# Mutations in a minibinder against a DUF5625 protein

The target is a DUF5625 domain-containing protein from Methylococcales.

Target sequence: MAMLTVEIAMQQVFNQRIQRVLNKNVLMLWGLFMYLTGCSSFNNTIIKMPIALHQAGSVTEADFNIAQDDRITLRLRFFVNDQGHRDRLLFFLDSPEKNKISVPLKIQITQHIGSKNVSILERIYSVPGLFGIAENFFDIKIDDLTIKSGKYRIRLETIEEFPELSDTKVEFGVYYIRPPIM

Starting minibinder: SEDRKMLENILSIMNYTDENGFIDFDYLKYRAKSEEDYKYLKELAKYVANVRYKSKKKYKELKEQIEAVLQ

The predicted pose of the binder on its target:
Amino acid sequence: MAMLTVEIAMQQVFNQRIQRVLNKNVLMLWGLFMYLTGCSSFNNTIIKMPIALHQAGSVTEADFNIAQDDRITLRLRFFVNDQGHRDRLLFFLDSPEKNKISVPLKIQITQHIGSKNVSILERIYSVPGLFGIAENFFDIKIDDLTIKSGKYRIRLETIEEFPELSDTKVEFGVYYIRPPIM
Amino acid sequence: SEDRKMLENILSIMNYTDENGFIDFDYLKYRAKSEEDYKYLKELAKYVANVRYKSKKKYKELKEQIEAVLQ
Repeated sequence: MAMLTVEIAMQQVFNQRIQRVLNKNVLMLWGLFMYLTGCSSFNNTIIKMPIALHQAGSVTEADFNIAQDDRITLRLRFFVNDQGHRDRLLFFLDSPEKNKISVPLKIQITQHIGSKNVSILERIYSVPGLFGIAENFFDIKIDDLTIKSGKYRIRLETIEEFPELSDTKVEFGVYYIRPPIM
Repeated sequence: SEDRKMLENILSIMNYTDENGFIDFDYLKYRAKSEEDYKYLKELAKYVANVRYKSKKKYKELKEQIEAVLQ
């Protein structure tokens, strides 16, 4: 409760300061239009799949291909329902008091090489703090990997029950990392 | 001035976002001069994302106002 109230107050302080600065610097000129090139996609989607992160023992699997040696990022995406849910979810995902509070997620990646299956990753991740914010979702970065071209299978397994997330749609995703971000 | 710097940071965040308003914290980390600055930029990013969530119209108006002030 107190932490959620502090976050709301911080937003109001920023808004008040920004409005005061803009009012002090009223410009009569509309002569400069700066073109926005800020709508750049920095990730290409390889997989997106729903995951029941609130349930223990839920398993999700998918195959994917990597066309050439590359870098990929593994992420969870938490979708926002309304303002109250948004505030609670942000508090849950980015609270300093919940640093190292992990939603454990077991991730296994195997590569298919001819008739063989080779494990390239098997790890239980502690879902860390917030990686990114969008209008209608929050992203958590699980890990970034260097990966060779080939055919792969990924298996996700949830470990603990998190009733706090029972009202929250969560997606797991695998994306290419683009050079402009780096 | 510090007020101008704040507006520059907000506009930079707005220009780096995609069409869903996604703000990448790795971008903020590269911009930050210290851990304290990174925490500050994250708070600005939360503000920007919240403005957009509440109203895309007000988000666009805010961006235009900042662009006008900073030119």

All structures and binding effects described here are computed, and none has been tested experimentally.

## 1. D18E and Y53K

The first reference is the starting design. Its D18, in helix 1, has no stable target contact, whereas Y53, in helix 3, lies against target V80, D82, Q83, R86 and E135 and hydrogen-bonds to the Q83 backbone. With D18E and Y53K, it is predicted to bind far worse. No reliable pose emerges. Losing the broad tyrosine ring is the likelier cause, although neither mutation is tested alone.

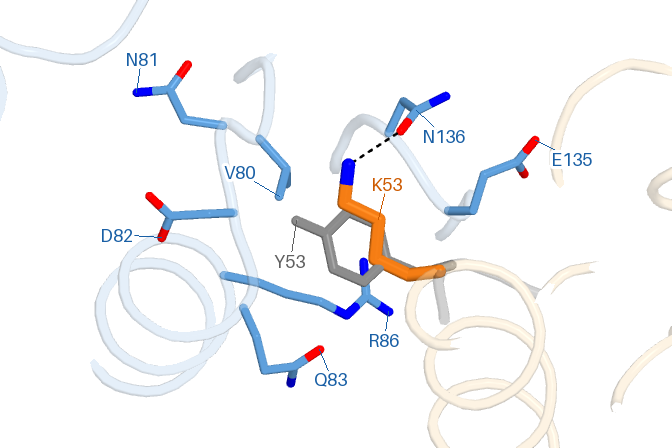
Y53K near target V80, D82, Q83, R86 and E135, with the old side chain gray, the new one orange and target residues blue. Here and below, any dashes link polar atoms that lie close in one sampled model; the text counts only contacts that most of the models share.

## 2. G21K and K46Q

Binder loop residue G21 grazes target I133, A134 and E135, while K46, in helix 3, forms salt bridges with target E7 and D94 and rests on L90 and I133. Combining G21K with K46Q is predicted to be severely damaging. The complex cannot be modeled with confidence. Glutamine gives up the charge pairing, and lysine may crowd a loop that needs glycine's flexibility.

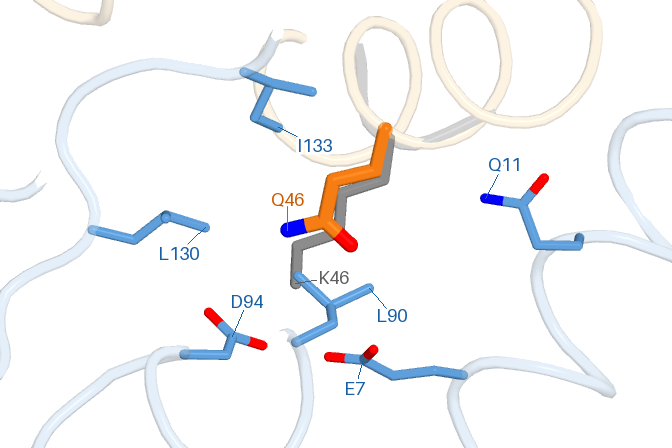
K46Q among target E7, L90, D94 and I133.

## 3. E2W and E43R

E2W replaces a helix 1 residue that only brushes target R17; E43R replaces a helix 3 glutamate that touches target F14 near the like-charged E7. The pair is predicted to be tolerated, with binding about unchanged, and is not adopted. Neither new side chain holds a contact. The pose shifts, bringing binder Y27 onto target M182 while binder D3 and M6 leave target R17, so gains and losses may cancel.

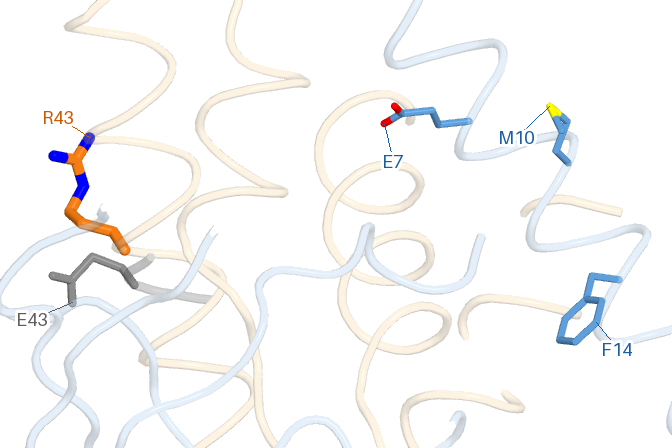
E43R beside target E7, M10 and F14.

## 4. D24L

D24L alters a binder loop aspartate that sits against target F131. This mutant is predicted to bind worse. Leucine still touches F131, but binder F22 loses that ring, and the backbone hydrogen bond between binder N20 and target E135 disappears. Aspartate may help shape the turn into helix 2, a role leucine would fill poorly.

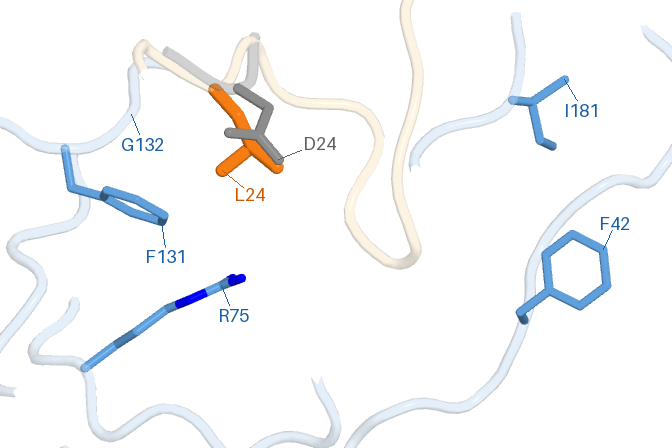
D24L near target F131 and G132.

## 5. R52K

In binder helix 3, R52 packs against target E135 and forms a salt bridge with it. R52K is predicted to be advantageous and becomes the reference. Lysine keeps the packing and the positive charge, yet this model lacks both the salt bridge and the backbone bond from binder N20 to E135. The contacts do not explain the gain.

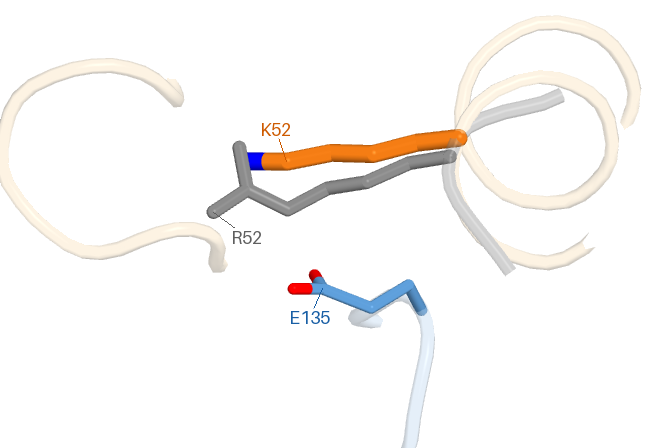
R52K beside target E135.

## 6. K52L

K52L next replaces that binder lysine, still resting on target E135, with an uncharged side chain. Predicted binding is worse. Leucine also reaches E135, while binder N50 loses its hydrogen bond to target Q83. Since both arginine and lysine fare better, a positive charge probably suits this acidic neighbor.

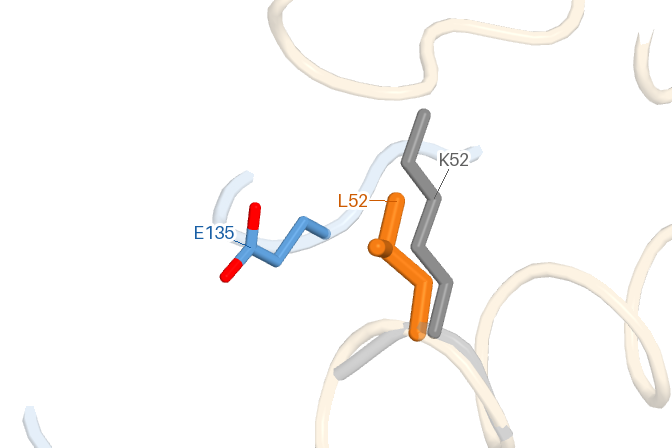
K52L beside target E135.

## 7. F22K and I23Y

F22K and I23Y alter adjacent binder loop residues. F22 covers target F131, G132, I133, F137 and D139, and I23 meets target I133 through packing and a backbone hydrogen bond. The mutant is predicted to bind far worse. Y23 preserves both interactions. K22 gains a salt bridge with target D139 but approaches target R75 and R77, suggesting that repulsion and lost nonpolar contact outweigh it. The tyrosine's bulk could also contribute.

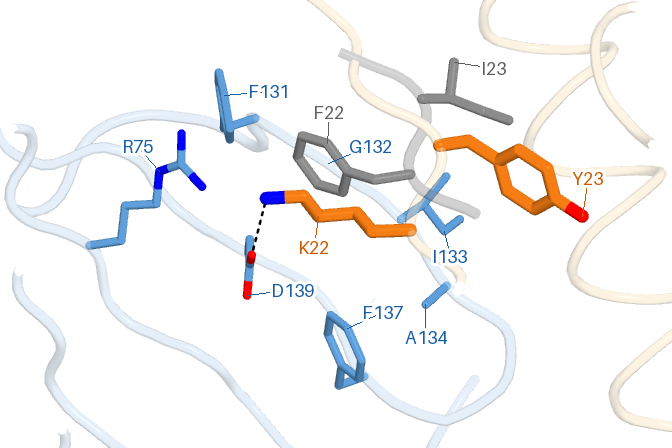
F22K and I23Y near target R75, F131, I133, F137 and D139.

## 8. K42R and Y47F

Both mutations lie in binder helix 3, where K42 scarcely reaches target D94, and Y47 contacts target F14, N15 and I18, hydrogen-bonding to N15. Together, K42R and Y47F are predicted to be advantageous, and they join R52K in the reference. R42 forms a salt bridge with D94, while F47 gives up the hydrogen bond but keeps the packing and adds target Q11. Arginine's reach plausibly helps, though the credit cannot be divided.

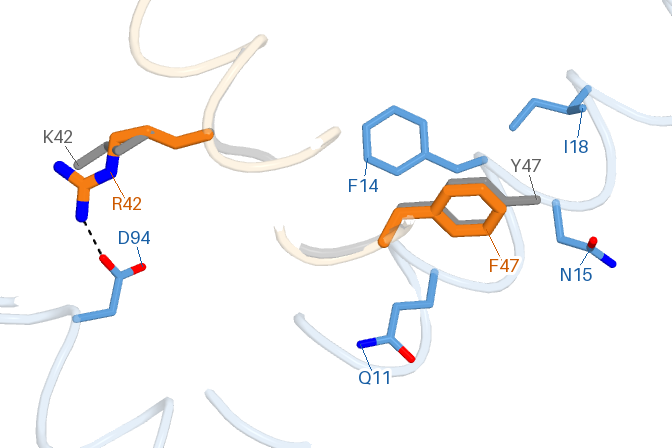
K42R and Y47F with target D94, Q11, F14, N15 and I18.

## 9. Y40F and A49D

Also in binder helix 3, Y40 leans on target F14 and A49 on target A134. Introducing Y40F and A49D is predicted to be highly damaging. No dependable pose is found. Y40F removes only a hydroxyl, so suspicion falls on A49D, which may force a charge into a tight, nonpolar space.

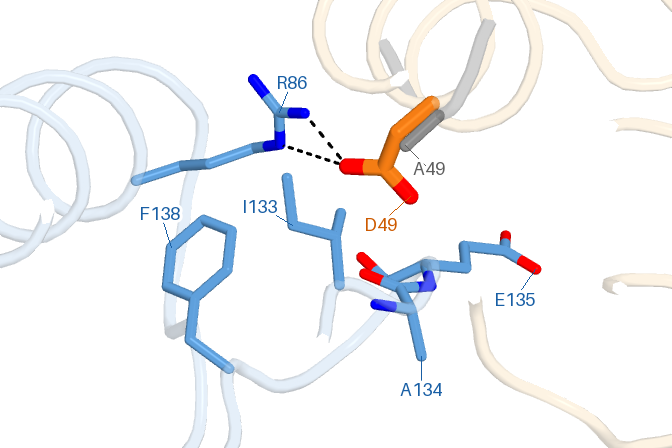
A49D near target R86, I133, A134 and E135.

## 10. M6F

M6F enlarges a binder helix 1 residue that lies against target R17 and I18. The prediction is for far worse binding. Phenylalanine keeps the same partners, and although binder K46 stops packing against target D94, other contacts appear. A rigid ring may fit less well than flexible methionine, but the contacts do not account for so large a drop.

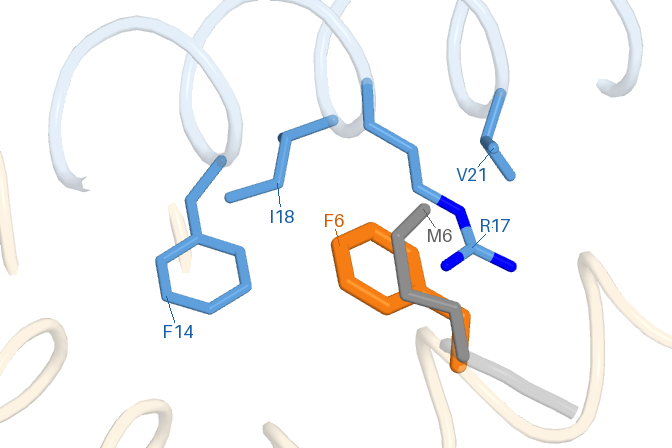
M6F among target F14, R17, I18 and V21.

## 11. L7M

The neighboring binder residue, L7, touches target V21 and L22. L7M is predicted to be tolerated, with no clear change, and the reference keeps leucine. Methionine retains only V21, which suggests that the L22 contact matters little.

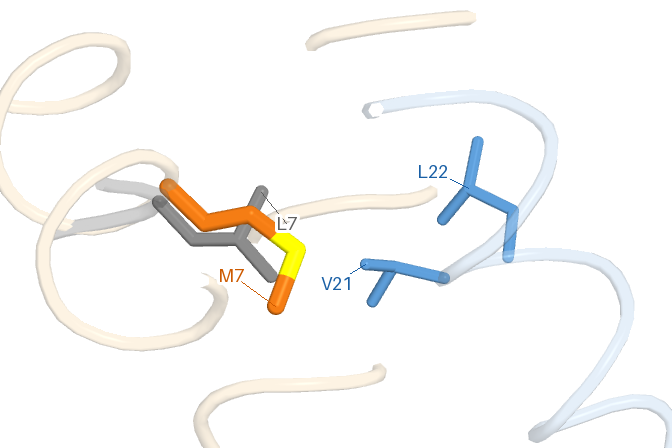
L7M beside target V21 and L22.

## 12. K54Q

K54Q changes a binder helix 3 lysine that makes only glancing contact with target Q83. The mutation is predicted to be damaging. Q54 nevertheless hydrogen-bonds to Q83, and binder N20, F22 and F25 gain packing, so the contacts leave this outcome unexplained.

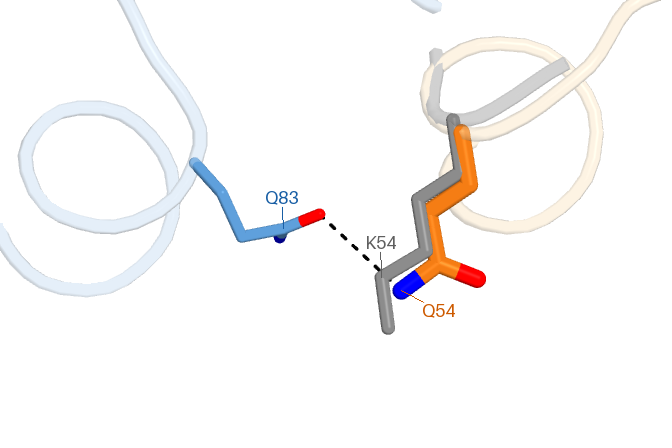
K54Q beside target Q83.

## 13. E19K and F22M

Binder E19, in helix 1, has no lasting target contact, while loop residue F22 now rests on target G132, A134 and F137. With E19K and F22M, the design is predicted to bind better, and it becomes the reference. K19 packs against target I181 and M182 and hydrogen-bonds to the M182 backbone; binder Y16 and N20 also engage this C-terminal tail. M22 spans target F131, A134, F137 and D139. Lysine may suit the chain's acidic terminus and methionine the nonpolar patch, but their effects are not separated.

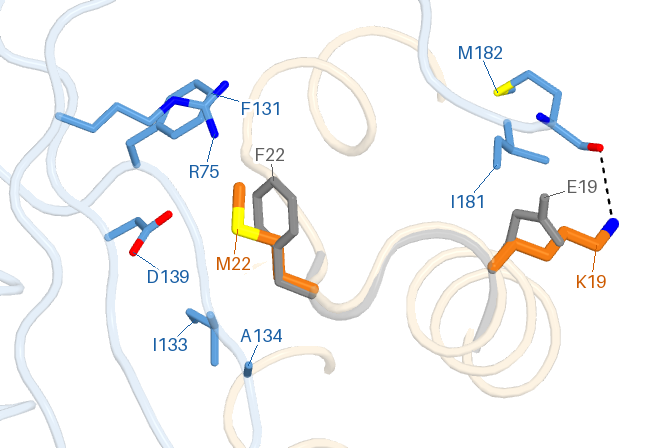
E19K and F22M near target I181, M182, F131, A134 and D139, with the old binder superimposed on the new pose.

## 14. D24Y and K46S

D24Y and K46S revisit the binder aspartate on target F131 and the lysine that touches target L90 and pairs with D94. Their combination is predicted to be strongly damaging. Y24 stays on F131, but S46 trades the lysine's contacts for a hydrogen bond to target E7. Serine is probably too short and lacks the charge, although replacing D24 with leucine already hurts, so both mutations may contribute.

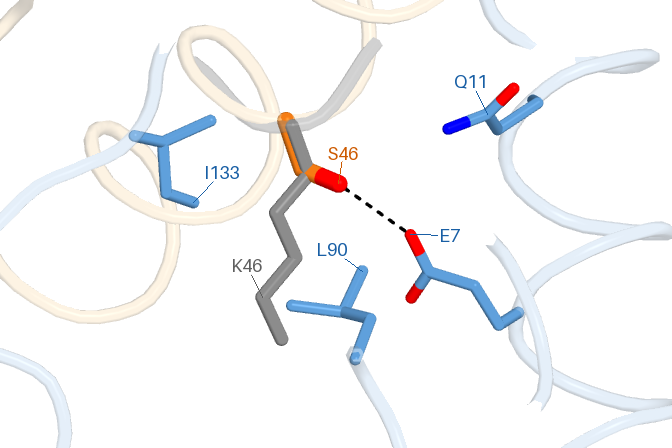
K46S near target E7, Q11, L90 and I133, with the old binder superimposed on the new pose.

## 15. M22I and F25S

Binder M22 sits on the patch around target F137. F25, in helix 2, contacts target L130, F131 and I133 and shares a backbone hydrogen bond with F131. M22I with F25S is predicted to be tolerated, leaving binding about the same and the reference unchanged. I22 stays on F137 and D139, while S25 keeps the backbone bond and adds side-chain hydrogen bonds to the L130 and F131 backbone. These polar contacts may offset the lost ring.

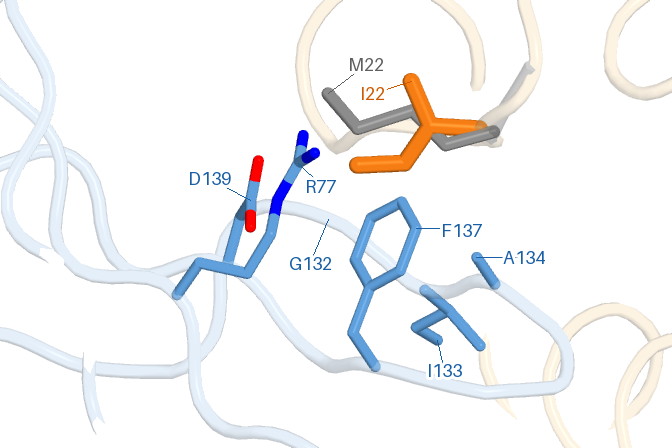
M22I near target G132, I133, F137 and D139, with the old binder superimposed on the new pose.

## What the predictions favor

The best design is mutant 13, carrying E19K, F22M, K42R, Y47F and R52K. It has a confidently modeled interface and is predicted to bind far better than the starting design.

Final sequence: SEDRKMLENILSIMNYTDKNGMIDFDYLKYRAKSEEDYKYLRELAKFVANVKYKSKKKYKELKEQIEAVLQ

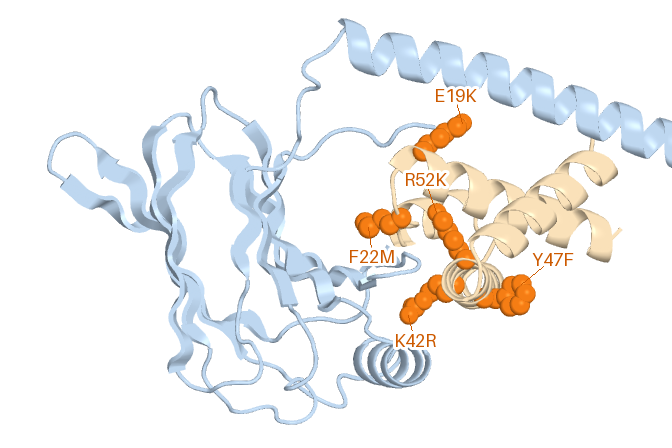
The final complex, with the target pale blue, the binder pale orange and side chains that differ from the start shown as orange spheres.

The predictions favor a binder whose I23 and F25 form backbone hydrogen bonds with target I133 and F131, with a nonpolar residue such as methionine at binder position 22 and aspartate at 24. Serine can replace F25, at least alongside M22I. Binder Y16, K19, N20 and Y27 hold the target's C-terminal tail. Along helix 3, the models favor positive side chains, with R42 and K46 facing target D94 and K52 facing E135, and they retain N50 and the broad ring of Y53 against target Q83 and R86.

Mutations to avoid, on these predictions, are leucine at binder positions 24 or 52, phenylalanine at 6 and glutamine at 54. Evidence from paired mutations also argues, less firmly, against removing the K46 charge or the Y53 ring, enlarging G21, placing an acid at 49, or putting lysine at 22 beside target R75 and R77.